A minibinder for an archaeal phosphotyrosine protein phosphatase

The target, from Candidatus Woesearchaeota archaeon: MKALFVCNQGRNRSKTAEILFKEAFQTRSAGLYGDNLLSEEDMKWADVVFVMEEWQANEIARRFPSQYLSKRVVCLNIDDVYSFGDENLKKELIKRVREFY

The starting binder, 94 residues long: MDIEELYDELKERLEERGATVELLFMGEFNALVRVEYRGYTIYINAFVQERDDGDSSIPPYYFKSVKYDADGEFLEAMERDLDDAEEFVEELFR

Co-folded model of the target and the binder:
Amino acid sequence: MKALFVCNQGRNRSKTAEILFKEAFQTRSAGLYGDNLLSEEDMKWADVVFVMEEWQANEIARRFPSQYLSKRVVCLNIDDVYSFGDENLKKELIKRVREFY
Amino acid sequence: MDIEELYDELKERLEERGATVELLFMGEFNALVRVEYRGYTIYINAFVQERDDGDSSIPPYYFKSVKYDADGEFLEAMERDLDDAEEFVEELFR
């Protein structure tokens, strides 16, 4: 399974998830803004897209409607309050991702 | 349970509300439709979900939509796991 993790800047929540789940899935991370910008190629690569907040799913749908319609976009509901690699962030990610597989 | 049956039900519920429905693509497990309603354009992809044998905790269908206004501007997107198409149509036109 190819899992794409998306957050605002692609640095903390999504990057932590990419590394955390690398042994379970093929993983990528991206941000809706910033230096690691989500691309159409990333969307085409993904079997499932995980976003951290609901507004991010809407923004994907606005930018990439065909890709949004063709695959599951799952909101993990993880607030933007964590640094990269935070142990509490890892616990939340494991809990929320397990709900969908 | 059949994607043709899901599409037929979705189309009938939408047409009852006054929408026009065009089938864009029918796959083995999904149907993509374009819906015209009161100047809005809505694309819906409806899926029959694969479930573990005998596991009824996951609804049998899931739906994704993107909605545009009469000027072609994005308005909203939805994603729902549901037991029937009527529930999705009710949410879509709420």
């Amino acid at each position: 399974m190819k899992a794409l993790f998306v957050c605002n800047q692609g640095r903390n929540r999504s990057k932590t998830a990419e590394i955390l789940f690398k042994e379970a899935f093929q993983t990528r991370s991206a941000g809706l803004y910033g230096d690691n910008l989500l691309s159409e190629e990333d969307m085409k690569w993904a079997d499932v897209v995980f976003v951290m907040e609901e507004w991010q799913a809407n923004e994907i749908a606005r930018r990439f409607p065909s890709q949004y319609l063709s695959k599951r976009v799952v909101c993990l509901n993880i607030d933007d309050v964590y640094s990269f690699g935070d142990e509490n962030l890892k616990k939340e990610l494991i809990k929320r991702v397990r709900e969908f597989y | 349970m059949d994607i043709e049956e899901l599409y037929d039900e979705l189309k009938e519920r939408l047409e009852e509300r006054g929408a026009t429905v065009e089938l864009l693509f029918m796959g083995e497990f999904n149907a993509l439709v374009r819906v015209e309603y009161r100047g809005y354009t809505i694309y819906i992809n409806a899926f029959v979900q694969e479930r573990d044998d005998g596991d009824s905790s996951i609804p049998p269908y899931y739906f994704k939509s993107v909605k545009y206004d009469a000027d072609g501007e994005f308005l909203e997107a939805m994603e729902r796991d549901l037991d029937d198409a009527e529930e999705f149509v009710e949410e879509l036109f709420r």

The site on the target runs from helical residues Asn58, Ala61, Arg62, Pro65, Tyr68, Leu69 and Ser70, through Lys71 and Arg72 in a loop, to Val73 in a strand. The binder meets it mainly with its third, fourth and fifth strands. All structures and binding effects here are computed, not measured in a laboratory.

On the binder's fourth strand, Val66 rests against target Tyr68 and Leu69, while the binder's own Tyr68 grazes target Pro65. Does mutating valine 66 to alanine and tyrosine 68 to alanine reduce affinity? Yes, predicted affinity falls sharply, and no reliable bound arrangement emerges. Lost hydrophobic bulk is a likely cause, though the two effects cannot be separated.

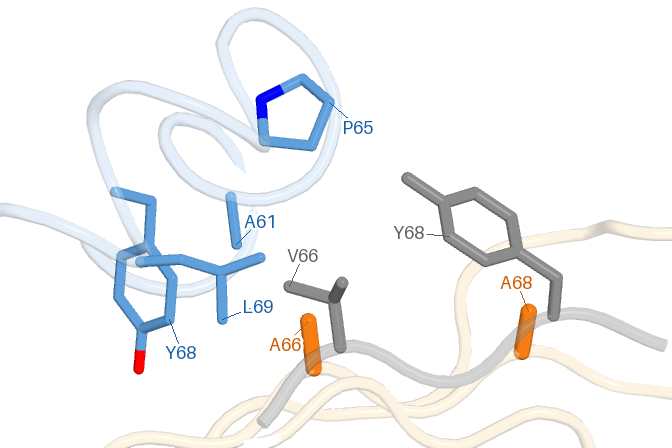
Alanines at binder positions 66 and 68 near target Ala61, Pro65, Tyr68 and Leu69, with old side chains gray, new ones orange and target residues blue. Dashes in these pictures mark polar contacts in a single prediction; the text counts only contacts that most of the models share.

Binder Leu32, on the second strand, brushes target Leu69. Does the leucine 32 to serine mutant lose affinity? Yes, it is predicted to. Serine makes no lasting contact, and binder Lys64 stops packing against target Lys71. The leucine may help support the binding face.

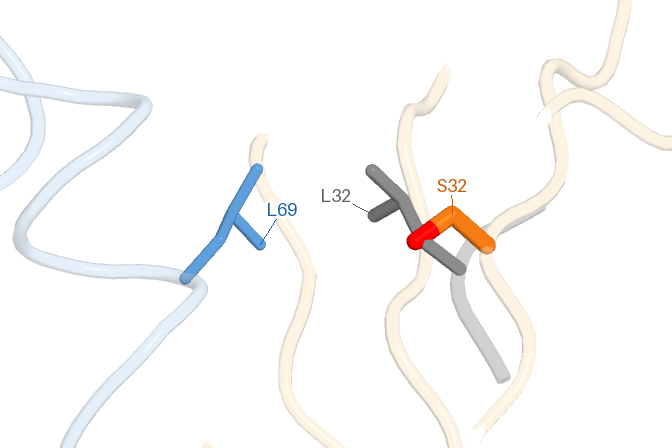
Leucine 32 to serine, beside target Leu69.

Binder Phe47, on the third strand, lightly touches target Leu69 and Ser70. What happens if we change phenylalanine 47 to glutamine? Predicted binding drops steeply. Glutamine has no stable contact, and the salt bridge from binder Glu79 to target Arg72 disappears. The ring probably helps position its neighbors.

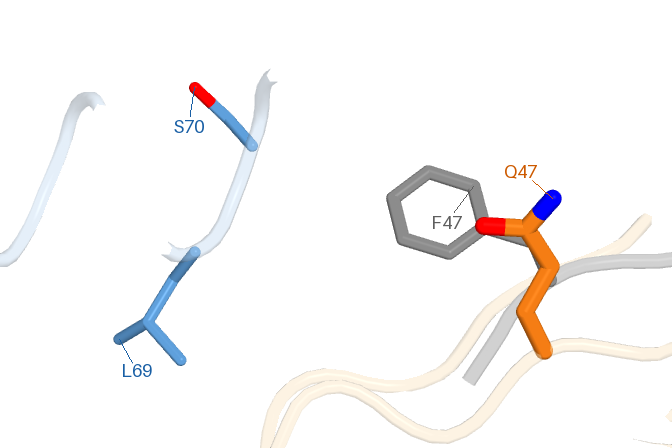
Phenylalanine 47 to glutamine, near target Leu69 and Ser70.

Glu79, on the binder's fifth strand, pairs with target Arg72 and hydrogen-bonds to the backbone of target Val73. Does glutamate 79 to glutamine reduce affinity? No, it raises predicted affinity, and this mutant becomes the best design so far. The salt bridge goes but the backbone bond stays. A neutral amide may be cheaper to strip of water, and binder Asp81 already supplies a charge for the arginine.

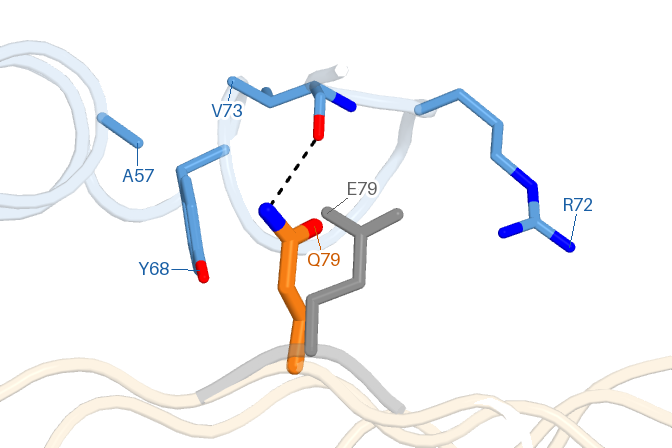
Glutamate 79 to glutamine, with target Ala57, Tyr68, Arg72 and Val73.

Binder Gln49, in a loop, hydrogen-bonds to target Arg72, and binder Val66 lies against target Tyr68 and Leu69. Does a mutant with glutamine 49 to glutamate and valine 66 to isoleucine lose affinity? No, predicted affinity is about the same, so neither is kept. Glutamate forms a salt bridge with the arginine and isoleucine also reaches target Ala61 and Pro65, while binder Phe74 loses its contact with target Asn58.

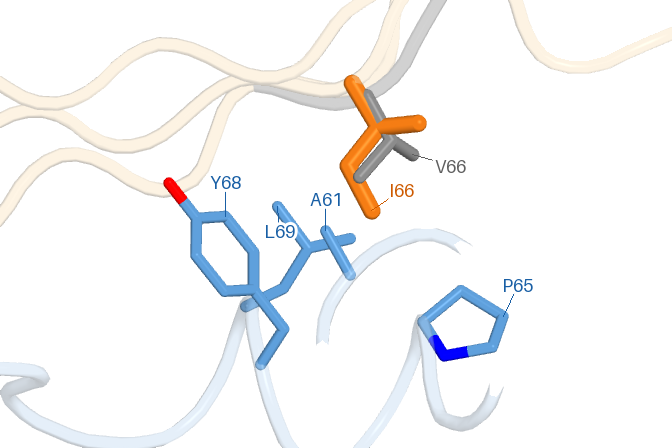
Valine 66 to isoleucine, among target Ala61, Pro65, Tyr68 and Leu69.

Lys64, on the binder's fourth strand, hydrogen-bonds to the backbones of target Tyr68 and Lys71 and packs against both and Leu69. What follows from lysine 64 to proline? Computed binding decreases greatly, with no dependable pose. Proline cannot donate those bonds and probably distorts the strand.

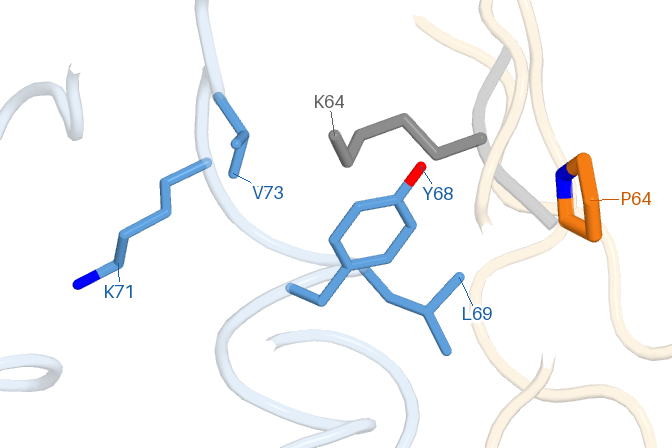
Lysine 64 to proline, overlaid on the earlier pose, with target Tyr68, Leu69, Lys71 and Val73.

Does valine 66 to leucine, at the binder's contact with target Tyr68 and Leu69, reduce affinity? Yes, the prediction is weaker. Leucine adds target Ala61 and Pro65, and binder Phe74 leaves target Asn58, just as in the isoleucine mutant, so contacts do not explain the difference. Valine and isoleucine branch at the beta carbon, which may suit this strand better.

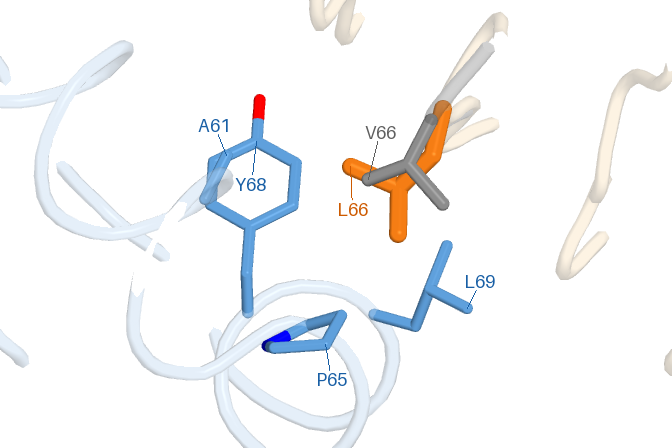
Valine 66 to leucine, among target Ala61, Pro65, Tyr68 and Leu69.

Binder Glu76, on the fifth strand, skims target Asn58. Does the glutamate 76 to aspartate mutant lose affinity? No, modelled affinity is essentially preserved, and the mutation is not adopted. Aspartate keeps the charge and the faint contact, so length seems to matter little.

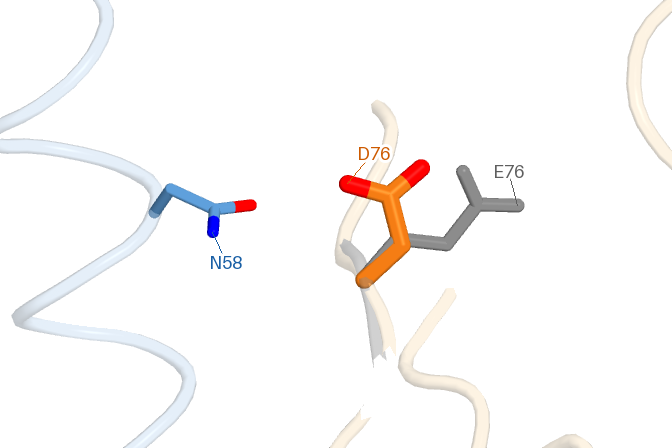
Glutamate 76 to aspartate, beside target Asn58.

Binder Tyr62, on the fourth strand, lies against target Arg72, and binder Lys64 holds the backbone of target Tyr68 and Lys71. What if we introduce tyrosine 62 to phenylalanine with lysine 64 to proline? Predicted binding falls far, and the placement is uncertain. Proline did this alone, so the result says little about phenylalanine.

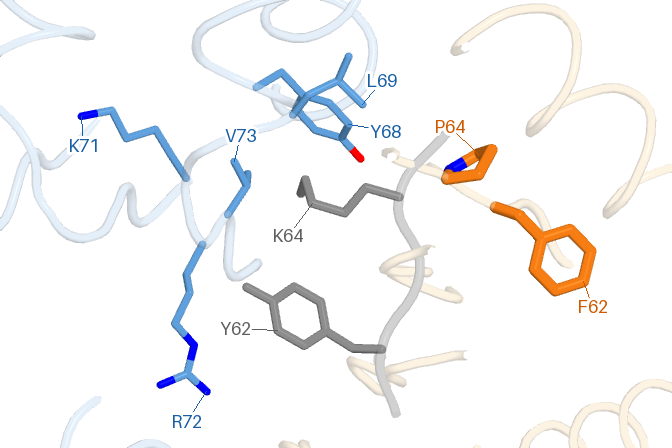
Tyrosine 62 to phenylalanine and lysine 64 to proline, with target Tyr68, Leu69, Lys71, Arg72 and Val73.

Does valine 66 to isoleucine alone, where the binder covers target Tyr68 and Leu69, reduce affinity? No, it leaves predicted affinity roughly as is, and valine stays. Isoleucine again extends to target Ala61 and Pro65, but the extra reach seems to add little.

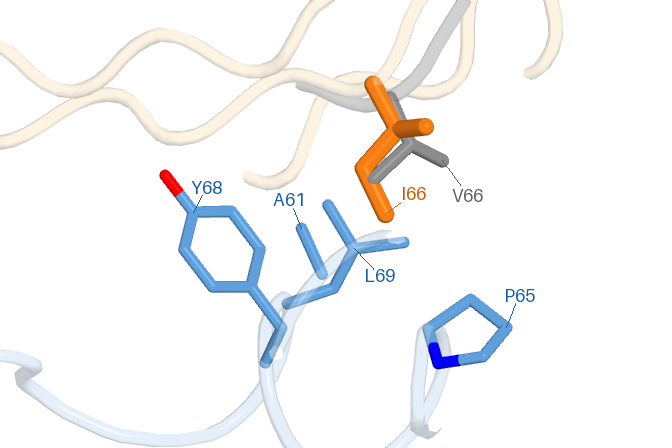
Valine 66 to isoleucine alone, with target Ala61, Pro65, Tyr68 and Leu69.

Binder Met26, on the first strand, has no persistent target contact, while binder Tyr62 leans on target Arg72. Does a mutant with methionine 26 to lysine and tyrosine 62 to phenylalanine lose affinity? No, it gains predicted affinity and becomes the best design so far, carrying both mutations and Gln79 forward. Lysine makes no steady contact, and phenylalanine still meets the arginine, suggesting the hydroxyl is dispensable. Binder Phe47 now packs against target Ser70, and binder Phe74 leaves target Asn58. Neither mutation can be credited alone.

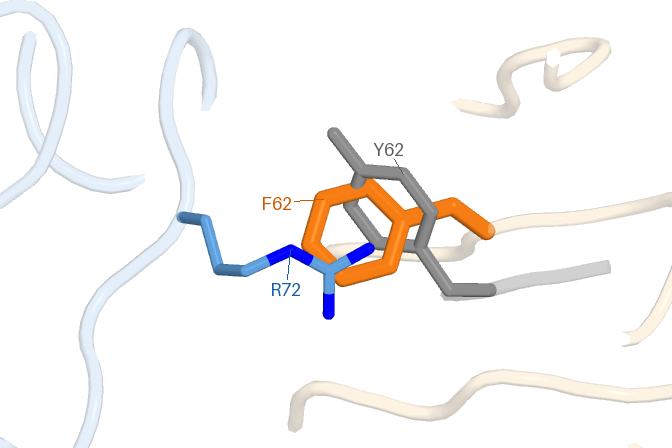
Tyrosine 62 to phenylalanine, against target Arg72.

Glu9, in the binder's first helix, has no regular target contact, and binder Gln49 hydrogen-bonds to target Arg72. What happens with glutamate 9 to aspartate plus glutamine 49 to glutamate? Expected binding stays about level, and neither is retained. Aspartate remains out of contact and glutamate again forms a salt bridge. The arginine may have little use for another charge.

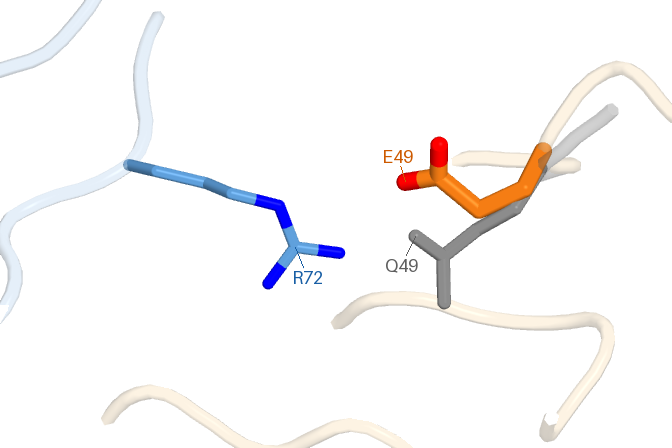
Glutamine 49 to glutamate, beside target Arg72.

Binder Lys64 still bonds to the backbone of target Tyr68 and Lys71, whereas the binder's terminal Arg94 makes no consistent contact. Does lysine 64 to proline with arginine 94 to alanine reduce affinity? Yes, severely in the prediction. The binder shifts, and neither new residue holds the target. The proline is probably enough to explain this.

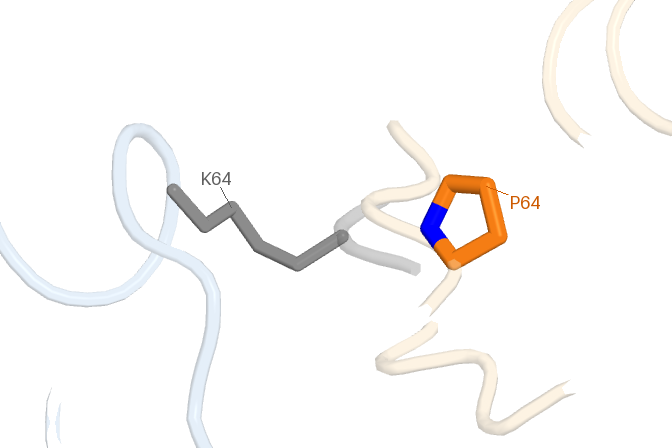
Lysine 64 to proline, with the old binder overlaid on the new pose and no target residue near enough to draw.

Binder Lys64 and Val66 both press on target Tyr68 and Leu69. Does a mutant with lysine 64 to proline and valine 66 to isoleucine lose affinity? Yes, much predicted affinity is lost, and no convincing complex forms. Isoleucine was tolerated alone, which again points to proline.

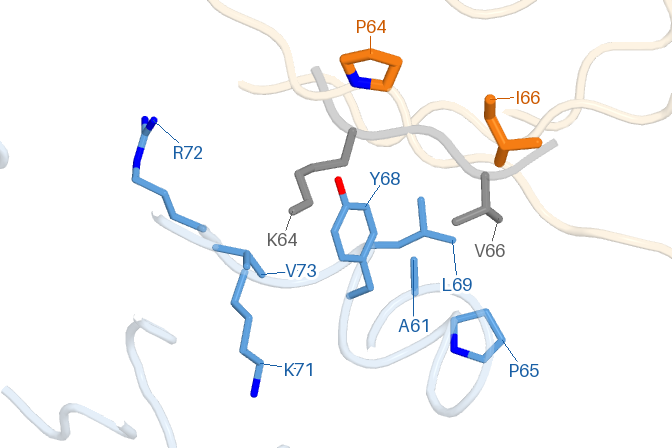
Lysine 64 to proline and valine 66 to isoleucine, overlaid on the earlier pose, with target Ala61, Pro65, Tyr68, Leu69, Lys71, Arg72 and Val73.

Binder Ser65, on the fourth strand, grazes target Tyr68 and Leu69, and binder Phe74, in a loop, sits against target Ala61 and Arg62. What do serine 65 to isoleucine and phenylalanine 74 to tyrosine do? Predicted binding decreases. Isoleucine still only grazes, while tyrosine keeps the packing and adds hydrogen bonds to target Asn58 and its backbone. Binder Tyr43 also gains contact with target Leu69. These gains do not explain the decline, and either mutation could be responsible.

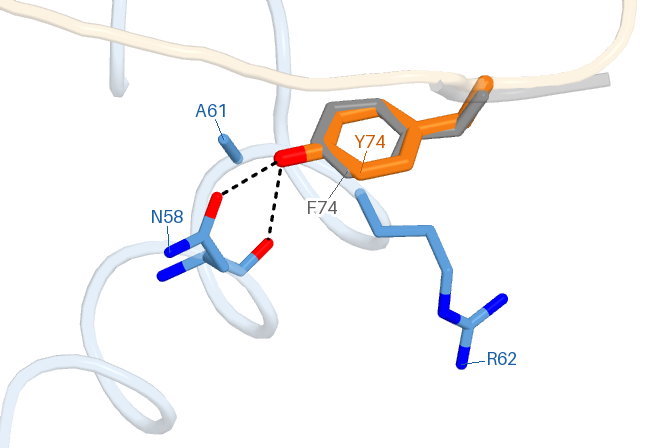
Phenylalanine 74 to tyrosine, with target Asn58, Ala61 and Arg62.

Binder Asn45, on the third strand, packs against target Leu69 and hydrogen-bonds to its backbone, while binder Phe74 covers target Ala61 and Arg62. Does asparagine 45 to tyrosine with phenylalanine 74 to tryptophan reduce affinity? Yes, computed affinity drops drastically, leaving no trustworthy pose. Either larger ring may crowd the interface, and the asparagine's amide is gone.

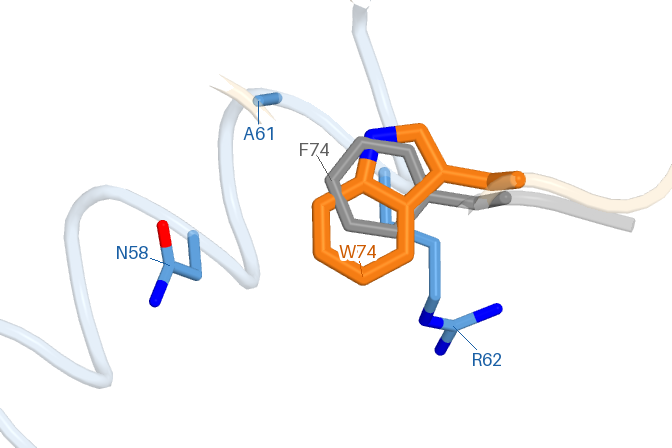
Phenylalanine 74 to tryptophan, with target Asn58, Ala61 and Arg62.

Binder Ser65 brushes target Tyr68 and Leu69, and binder Val66 packs against them. Does a mutant with serine 65 to threonine and valine 66 to serine lose affinity? Yes, the predicted loss is large. Threonine keeps the light touch, but Ser66 only skims target Leu69, and binder Met78 loses its backbone hydrogen bond to target Tyr68. A small polar residue probably covers this hydrophobic patch poorly, though it is not tested alone.

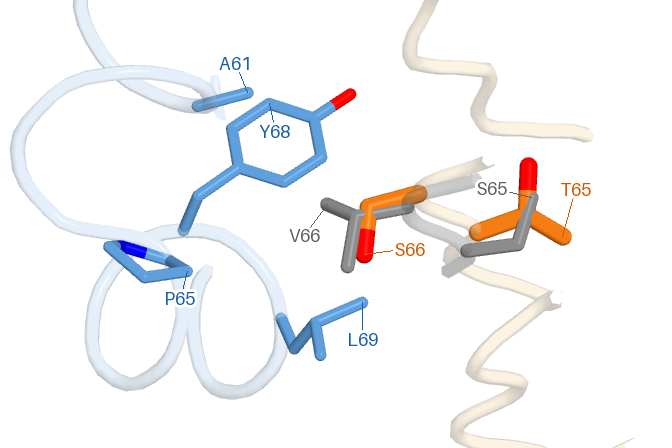
Serine 65 to threonine and valine 66 to serine, with target Ala61, Pro65, Tyr68 and Leu69.

The best design overall carries methionine 26 to lysine, tyrosine 62 to phenylalanine and glutamate 79 to glutamine. It is predicted to bind better than the start, with a confidently modelled interface.

Its sequence: MDIEELYDELKERLEERGATVELLFKGEFNALVRVEYRGYTIYINAFVQERDDGDSSIPPYFFKSVKYDADGEFLEAMQRDLDDAEEFVEELFR

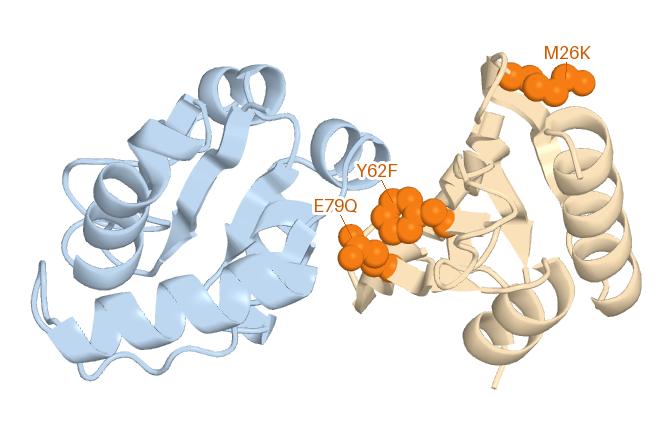
The final complex, with the target pale blue, the binder pale orange and the mutated side chains as orange spheres.

The predictions favor a binder that covers target Tyr68 and Leu69 with valine or isoleucine at position 66 and bonds to the target backbone through Asn45, Lys64 and a neutral Gln79. Around target Arg72, they favor a ring at binder position 62 alongside Gln49 and Asp81, with no evident benefit from more negative charge. Binder Phe74 covers target Ala61 and Arg62, and hydrophobic Leu32 and Phe47 are worth keeping despite their modest contacts. The predictions argue against proline at binder position 64, leucine at 66, serine at 32 and glutamine at 47. Less certainly, since these come in pairs, they disfavor small residues at 66 and larger ones at 45, 65 and 74.